Client: The target is the regulatory protein RecX from Vibrionaceae, a family of proteins known for modulating the recombinase RecA. The binder is a nanobody. How does the starting design sit?
Target sequence: MIVRGILTPLIRWPLLLCHYKQELRQKGLDTLLIEQAIEDLDVDWFEICQQAKEKKFSDSLPVDAKEKAKMIRYLQYRGHSMAVIMEILTS
Starting binder sequence: EVQLQASGGGLVQAGGSLRLSCAASGRTLIIYHIAWFRQAPGKEREFVTAIRWHNGKTSYTDSVKGRFTISRDNAKNTVYLEMNSLKPEDTAVYYCATIRSIFNIPEYYESDANYWGQGTQVTVSS

Modelled complex:
């Protein structure tokens, strides 16, 4: 399905997905199909964030508060939720 | 590197129950789905059930729904498979494995697995 191909890059960058949905709403478009398609994918948002963290940094936990803050800032910038970020960084 | 050790297999009469264990060592399991696969003689390894470690979300192949239950114990770093109402068709070597996925897929293929444990034999007599 074409929808899966379009959404897969966007779910890896949640901030961009959020902007895409906002643009549709500003044009008066119904976002129900997008929201249903995302629900149908059954996305593991923890894994999405974990892979982004691994790609930018490593699979290791932060060694001190300074490294942890850097990781938080980056992952928040990409649009990941703080709850997921904290779960990953304190695993 | 994850090392998995499956145990708890045995011989049981049809209608009986068994509990399998999959103990993990090495890395924490939080990033994995932990899955059970089984292989009957002369057949390919097939998916049975999985649990997503960090949120406890589960999936089951149709033939075991309502009879098998997968669970986890964080303190022991162990996944359990409770098998009830066993049938001769459930006879197989059971394997546990790790899977990484950005989707919570209802079934996985053998090729999706990263690390495998040694199998444990389950034999259900008629």
């Amino acid at each position: 399905m074409i929808v899966r191909g379009i959404l897969t890059p966007l779910i890896r960058w949640p901030l961009l997905l959020c902007h895409y949905k906002q643009e549709l709403r500003q044009k008066g478009l119904d976002t129900l199909l997008i929201e249903q398609a995302i629900e149908d994918l059954d996305v593991d948002w923890f894994e999405i964030c974990q892979q982004a963290k691994e790609k930018k940094f490593s699979d290791s936990l932060p060694v001190d508060a300074k490294e942890k803050a850097k990781m938080i800032r980056y992952l928040q910038y990409r649009g990941h939720s703080m709850a997921v970020i904290m779960e990953i960084l304190t695993s | 590197e994850v090392q998995l050790q499956a145990s708890g297999g045995g011989l049981v009469q049809a209608g009986g129950s068994l509990r399998l264990s999959c103990a993990a060592s090495g890395r924490t399991l939080i990033i994995y789905h932990i899955a059970w696969f089984r292989q009957a003689p002369g057949k390919e390894r097939e998916f049975v059930t999985a649990i997503r470690w960090h949120n406890g979300k589960t999936s089951y192949t149709d033939s075991v729904k309502g009879r098998f239950t997968i669970s986890r114990d964080n303190a022991k770093n162990t996944v359990y498979l409770e098998m009830n109402s066993l049938k001769p068709e459930d006879t197989a070597v059971y394997y546990c494995a790790t899977i990484r996925s950005i989707f919570n897929i209802p079934e996985y293929y053998e090729s999706d697995a990263n690390y495998w444990g040694q199998g444990t034999q389950v034999t259900v007599s008629s």

Consultant: Every structure and outcome here is computed; a change in binding is a forecast, not a measurement. Residues are numbered straight along each chain, not by an antibody scheme.

In the starting model, all three binder loops reach the target. In CDR1, R27 forms a salt bridge with target D59, I30 packs against F46 and S91, and I31 against Q50. In CDR2, R52 pairs with the acids D44 and E47, H54 hydrogen-bonds to D44 and also packs on F46, and K57 pairs with D42. In CDR3, R100 bridges E47 and E54, I102 rests on R12 and I48, F103 sits among I11, L41 and V43, and N104 hydrogen-bonds to D42. The backbones of I102 and N104 also bond to those of D44 and D42. This design is the first reference.

Client: The first step pairs H54->K in CDR2 with F103->I in CDR3. Do these substitutions improve binding, or are they a liability?

Consultant: H54 touches D44 and F46; F103 packs on I11, L41 and V43. Neither: the prediction is neutral, and the reference stays. K54 keeps only F46 and I103 only L41. The contacts shrink without a predicted cost, which they don't explain, and the pair can't be separated.

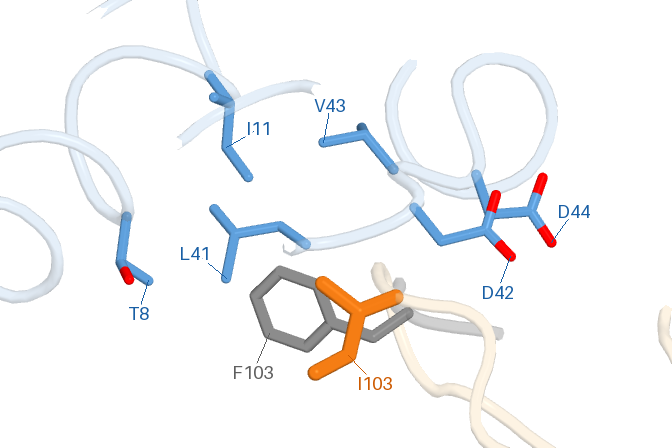
F103->I in close-up, with the old side chain in gray, the new one in orange and target residues including I11, L41 and V43 in blue. Only one of the repeated predictions is pictured each time, with dashes for its possible hydrogen bonds; the text follows the consensus of the predictions, so the two can differ.

Client: Next is H54->W alone. Is complex formation with the target favoured or disfavoured?

Consultant: The histidine being replaced hydrogen-bonds to D44 and packs on D44 and F46. Favoured, the model predicts, so W54 joins the reference. It gives up D44 and packs on F46. A likely reason is that tryptophan's broad aromatic surface suits the phenylalanine.

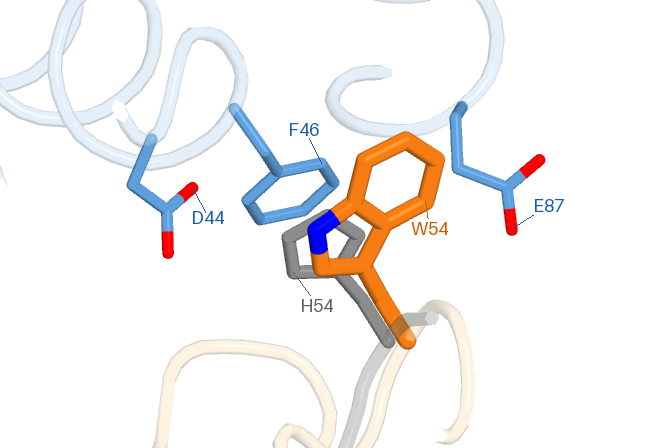
H54->W in close-up, with target residues D44, F46 and E87.

Client: Suppose L29->Y in CDR1 and W53->R in CDR2 were both present. Would this binder become a poorer binder of the target?

Consultant: Neither L29 nor W53 has a steady contact with the target. No, a better one, by prediction, and both substitutions are carried forward. Yet Y29 still has no steady contact, and R53 only grazes S91. The changes appear elsewhere: H33 now hydrogen-bonds to and packs on E47, and R52 packs on D44, while R27 loses D59, I30 loses F46 and R100 loses its packing on E47. The contacts don't show why the balance is favourable, or which substitution deserves credit.

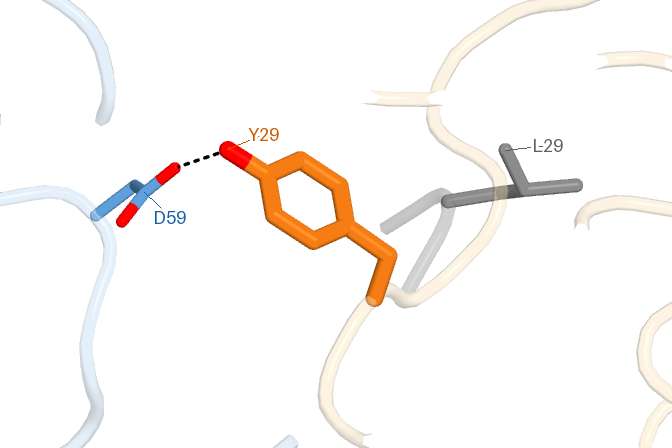
L29->Y in close-up near target D59, with the old binder laid onto the new pose.

Client: Now H33->K in CDR1. Tighter or looser binding?

Consultant: H33 hydrogen-bonds to and packs on E47. Looser, the prediction says, so H33 stays. K33 forms a salt bridge with D44, but R52 loses its own salt bridge there and W54 loses its packing on Q50. Plausibly, the lysine replaces one positive partner of D44 with another and leaves little net gain.

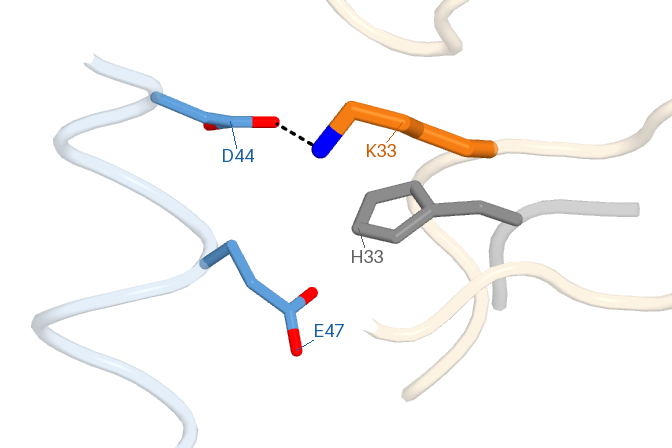
H33->K in close-up, with target residues D44 and E47.

Client: Does the R52->S variant, in CDR2, show enhanced affinity over the running best?

Consultant: R52 packs on D44 and forms a salt bridge with it. No, predicted affinity is diminished, and the reference keeps R52. S52 makes only slight contact with D44, and H33 swings from E47 to D44. The probable cause is the loss of a positive charge facing an acid.

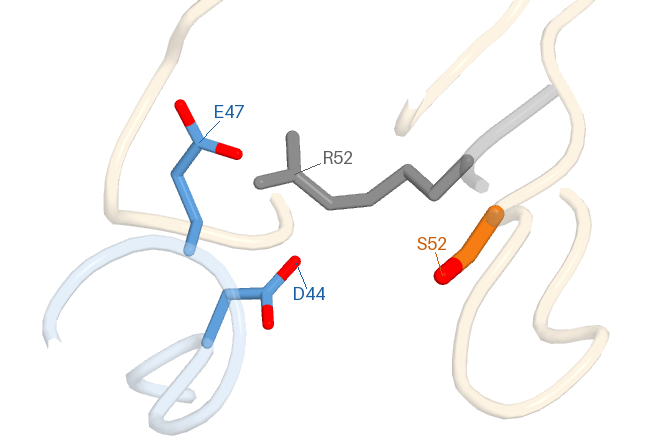
R52->S in close-up, with target residues D44 and E47.

Client: The next step makes two CDR3 substitutions, I102->Y and N104->Y. Do they improve binding, or are they a liability?

Consultant: I102 packs on I11, R12 and I48, and N104's side chain hydrogen-bonds to D42; both also hold backbone bonds to the target. Together they're a predicted liability, and the reference is unchanged. Y102 packs on T8, R12, I48 and Q51 and hydrogen-bonds to R12 and Q51. Y104 spreads over D42, V43 and D44, with a hydrogen bond to D44. Both backbone bonds survive. On contacts alone this looks richer, so they don't explain the decline.

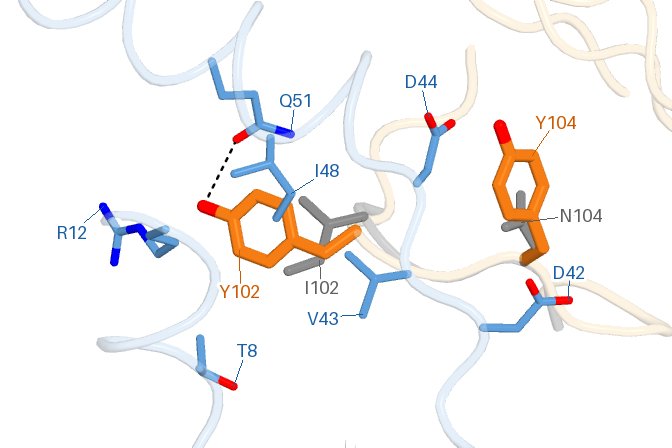
I102->Y and N104->Y in close-up, with target residues including R12, D42, D44 and Q51.

Client: Is complex formation favoured or disfavoured by H33->Y together with N104->Y?

Consultant: H33 holds E47, and N104 holds D42. Strongly disfavoured, according to the prediction, so neither is kept. The model gives no reliable placement for this variant, so there are no new contacts to interpret, and the blame can't be divided.

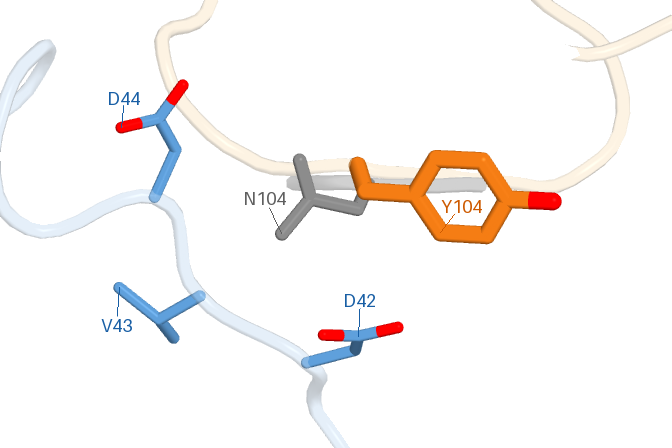
N104->Y in close-up near target D42, V43 and D44, with the variant laid onto the earlier design's pose.

Client: Suppose N104->V were present on its own. Would this binder become a poorer one?

Consultant: N104 bonds to D42 through both its backbone and its side chain. No, about as good as before, by prediction; the reference keeps asparagine. V104 retains the backbone bond and the packing on D42 but loses the side-chain hydrogen bonds. Those bonds therefore seem dispensable here.

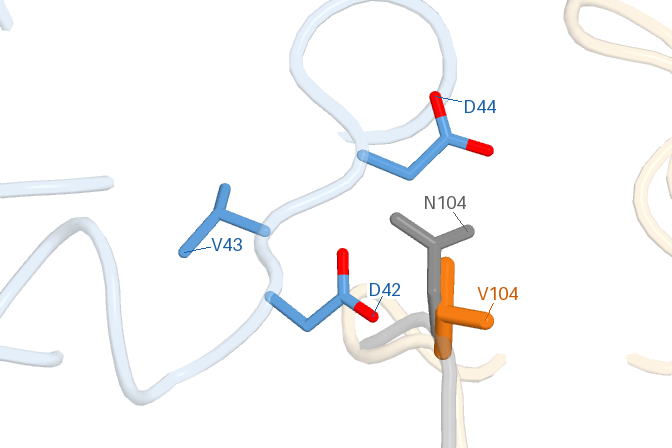
N104->V in close-up, with target residues D42, V43 and D44.

Client: Tighter or looser binding after I102->T and F103->W, both in CDR3?

Consultant: I102 covers I11, R12 and I48 and has a backbone bond to D44; F103 covers I11, L41 and V43. Looser, as modelled, and neither is adopted. T102 merely brushes E47 and loses the backbone bond, while W103 has only fleeting contact with I11, R12 and E47. R27 regains D59, but R52 loses D44. The lost hydrophobic packing is a reasonable explanation, though the two changes can't be told apart.

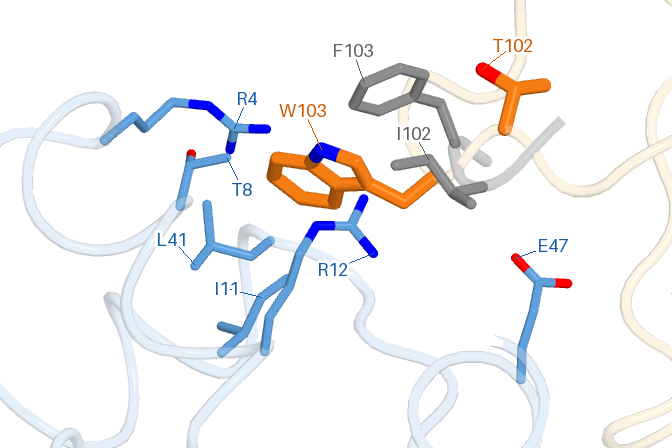
F103->W and I102->T in close-up, with target residues including I11, R12, L41 and E47 and the old binder laid onto the new pose.

Client: Does the N104->R variant show enhanced affinity over the running best?

Consultant: The asparagine it replaces bonds to D42 through side chain and backbone. No, diminished, the prediction suggests, so N104 remains. R104 keeps the backbone bond, packs on D42 and D44, and gains a salt bridge with D42. Those contacts look sound and don't explain the loss.

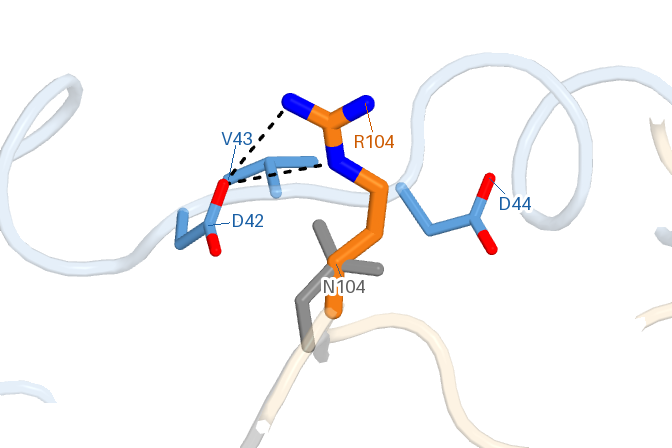
N104->R in close-up, with target residues D42, V43 and D44.

Client: Do S101->G and F103->M, again in CDR3, improve binding, or are they a liability?

Consultant: S101 only skims E47, while F103 packs on I11, L41 and V43. They're a predicted liability, and the reference holds. G101 still skims E47, but M103 reaches only L41. Reduced packing may contribute, but I103 also kept only L41 in a variant predicted neutral, so that can't be the whole account.

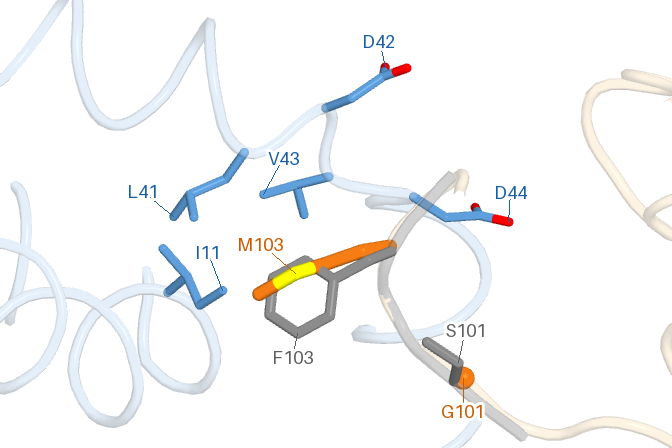
F103->M and S101->G in close-up, with target residues including I11, L41 and V43.

Client: Is complex formation favoured or disfavoured when W54->H is combined with N104->R?

Consultant: In the current reference, W54 packs on F46, Q50, E87 and I88, and N104 bonds to D42. Disfavoured by a wide margin, on the computed evidence, and both are dropped. No dependable pose emerges, so the new contacts are unknown. N104->R alone was already predicted to hurt; what W54->H adds isn't isolated.

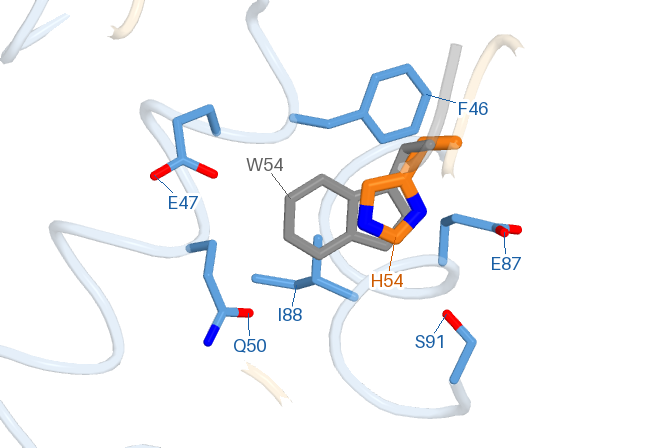
W54->H in close-up near target residues including F46, Q50, E87 and I88, with the variant laid onto the earlier design's pose.

Client: Suppose R52->Y and N104->Q were present. Would this binder become a poorer binder?

Consultant: R52 pairs with D44, and N104 with D42. Yes, a much poorer one, by prediction, so the reference stands. Again the model can't place the variant with confidence. Losing the positive charge at 52 probably contributes, as R52->S was also predicted to weaken binding, but the share due to N104->Q is unknown.

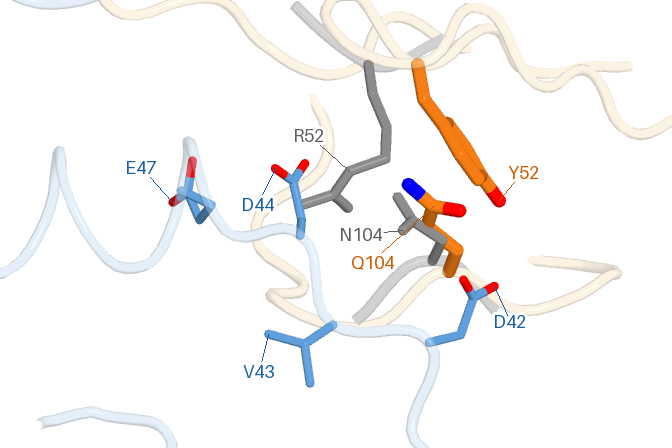
N104->Q and R52->Y in close-up, with target residues D42, V43, D44 and E47.

Client: Tighter or looser binding after Y32->F in CDR1?

Consultant: Y32 has only glancing contact with Q50, E54 and D59. Neither, really, in the prediction, and the reference keeps Y32. F32 packs on Q50. The tyrosine's hydroxyl, the only group removed, appears to matter little here.

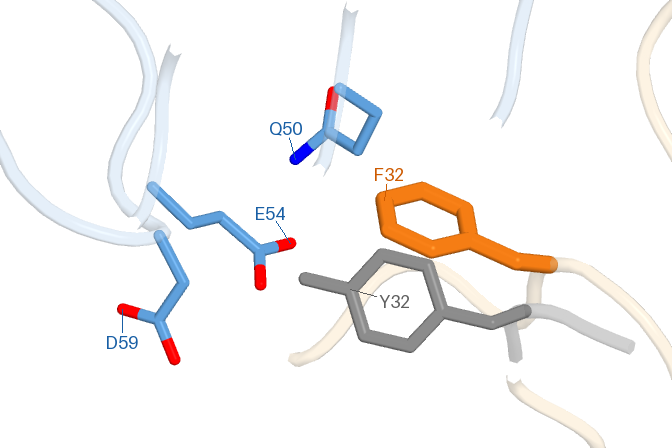
Y32->F in close-up, with target residues Q50, E54 and D59.

Client: Does the variant with R53->F and W54->L, neighbours in CDR2, show enhanced affinity?

Consultant: R53 just reaches S91, whereas W54 packs on F46, Q50, E87 and I88. No, it's severely diminished in the prediction, and neither is retained. There's no trustworthy pose to read. Leucine offers less surface than tryptophan and no aromatic ring, which may matter, but R53->F could share the blame.

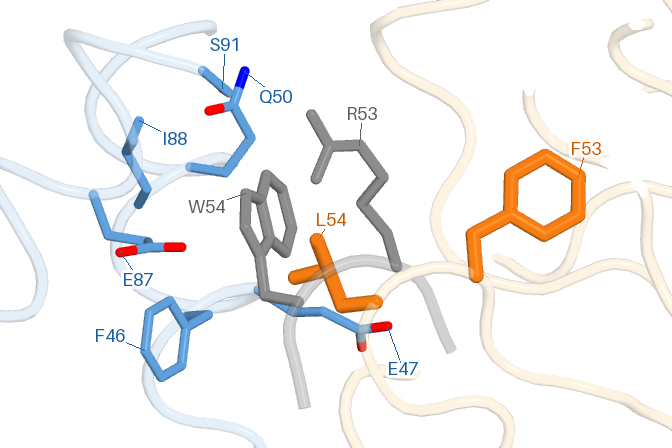
W54->L and R53->F in close-up, with target residues including F46, Q50, E87 and I88.

Client: Does I102->H improve binding, or is it a liability?

Consultant: I102 packs on I11, R12 and I48, with a backbone bond to D44. It's a predicted liability, and I102 stays. H102 keeps R12, I48 and the backbone bond and adds a hydrogen bond to Q51, but loses I11. Histidine's greater polarity probably suits this partly hydrophobic spot less well.

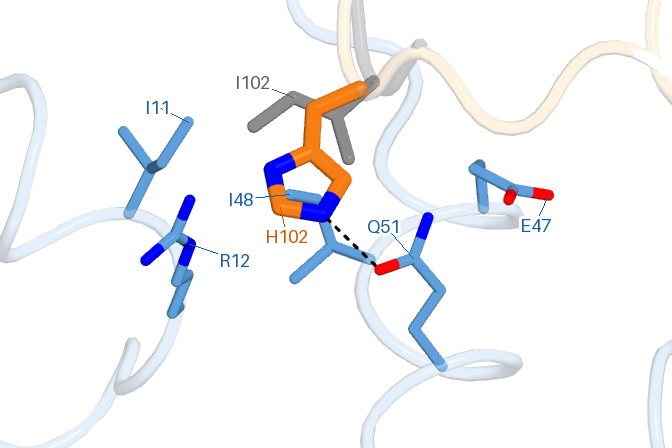
I102->H in close-up, with target residues I11, R12, E47, I48 and Q51.

Client: Is complex formation favoured or disfavoured by I102->Y with I105->D, both in CDR3?

Consultant: I102 has the contacts just described; I105 has no steady one. Favoured, the model predicts, and both enter the reference. Y102 packs on T8, R12, E47, I48 and Q51, hydrogen-bonds to R12 and Q51, and keeps its backbone bond to D44. D105 forms a salt bridge with R4, a natural match of opposite charges. This step alone doesn't divide the credit.

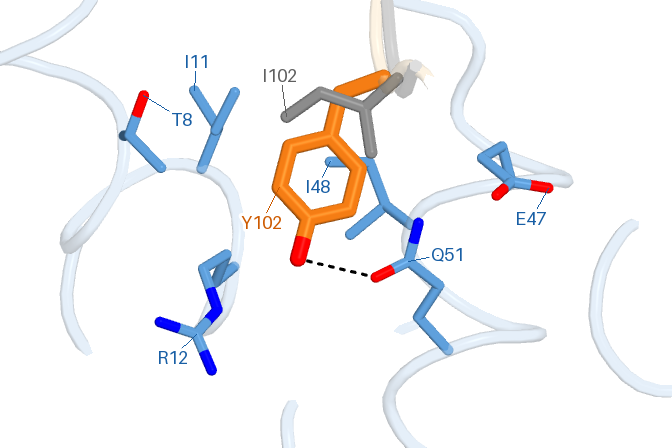
I102->Y in close-up, with target residues including T8, R12, I48 and Q51.

Client: Suppose H33->S and W54->H were present. Would this binder become a poorer one?

Consultant: H33 holds E47, and W54 packs on F46, Q50, E87 and I88. Yes, a poorer one, as predicted, so both originals stay. S33 just meets D44; H54 keeps F46 and gains a hydrogen bond to E87. R52 and N55 lose their contacts with D44, and R27 ends up near target K53, a like charge. The smaller aromatic surface at 54 may be part of the cause, but the two substitutions remain entangled.

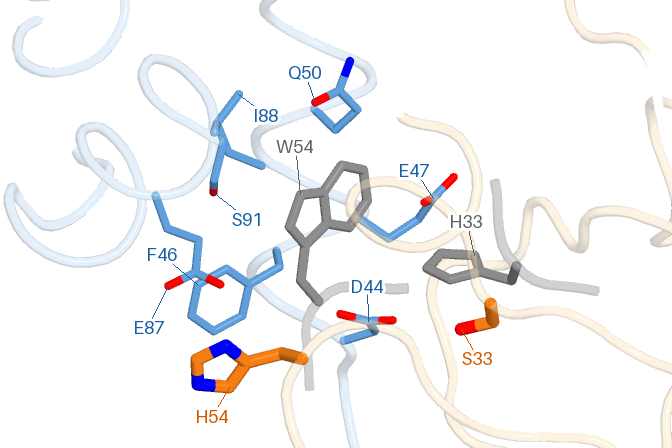
W54->H and H33->S in close-up, with target residues including D44, F46, E47 and E87.

Client: Tighter or looser binding after Y102->I, with D105 kept?

Consultant: Y102 packs on T8, R12, E47, I48 and Q51 and hydrogen-bonds to R12 and Q51. Neither, really, by prediction, so the reference keeps tyrosine. I102 returns to I11, R12 and I48 with the backbone bond intact, and R100's backbone again bonds to Q51. Since either residue serves about equally beside D105, the gain seen when Y102 and D105 arrived together probably owes most to D105.

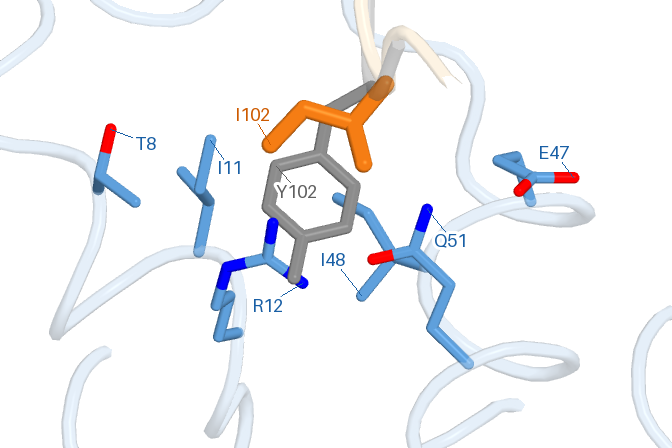
Y102->I in close-up, with target residues including I11, R12, I48 and Q51.

Client: Which design ends up as the overall best?

Consultant: The reference carrying L29->Y, W53->R, H54->W, I102->Y and I105->D. It's predicted to bind far better than the starting design, though whether it binds in reality is unknown.
Final binder sequence: EVQLQASGGGLVQAGGSLRLSCAASGRTYIIYHIAWFRQAPGKEREFVTAIRRWNGKTSYTDSVKGRFTISRDNAKNTVYLEMNSLKPEDTAVYYCATIRSYFNDPEYYESDANYWGQGTQVTVSS

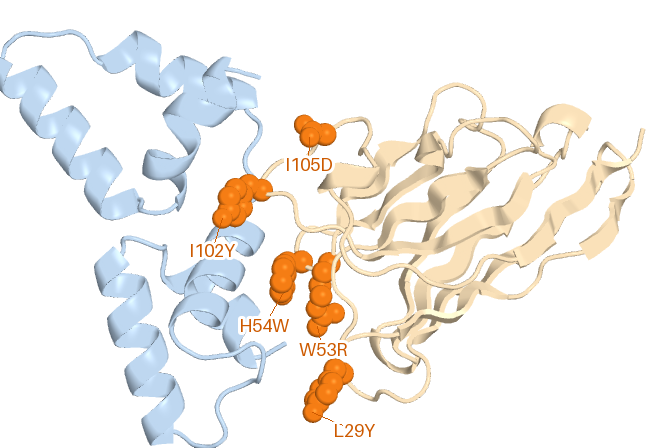
The whole final complex, with the target in pale blue, the binder in pale orange and the side chains that differ from the start as orange spheres.

Client: So what does this target want from a binder?

Consultant: The predictions favor matching its charges and covering its hydrophobic patches. Target D42, D44, E47 and E54 form an acidic stretch, met by binder R52, K57 and R100. Keep a positive charge at 52: serine is predicted to weaken binding, and tyrosine does badly in combination. K57 and R100 make fitting salt bridges but were never varied. At 105, an acid suits target R4.

At 54, a large aromatic is favored: tryptophan over F46, Q50, E87 and I88. Histidine is the weaker choice there, and leucine looks risky, though it was tried only alongside another change. At 102, isoleucine and tyrosine serve about equally against R12 and I48; avoid histidine and, more tentatively, threonine. At 103, phenylalanine fills the space by I11, L41 and V43. Methionine and tryptophan appeared only in weaker pairs, and isoleucine in a neutral one, so that preference is softer.

At 104, asparagine or valine will do, with the backbone bond to D42 kept. Avoid arginine, even though it can reach an acid. Tyrosine and glutamine fared poorly there, but only in combinations. At 33, histidine beside E47 is the safest choice: lysine is predicted to be worse, and tyrosine and serine came only in losing pairs. Position 32 tolerates tyrosine or phenylalanine. Y29 and R53 arrived together in a favorable step, so keep them as a pair without assuming that either one is responsible.

The broader lesson is that an added contact isn't automatically a gain. Both K33 and R104 form new salt bridges, yet both are predicted to weaken binding.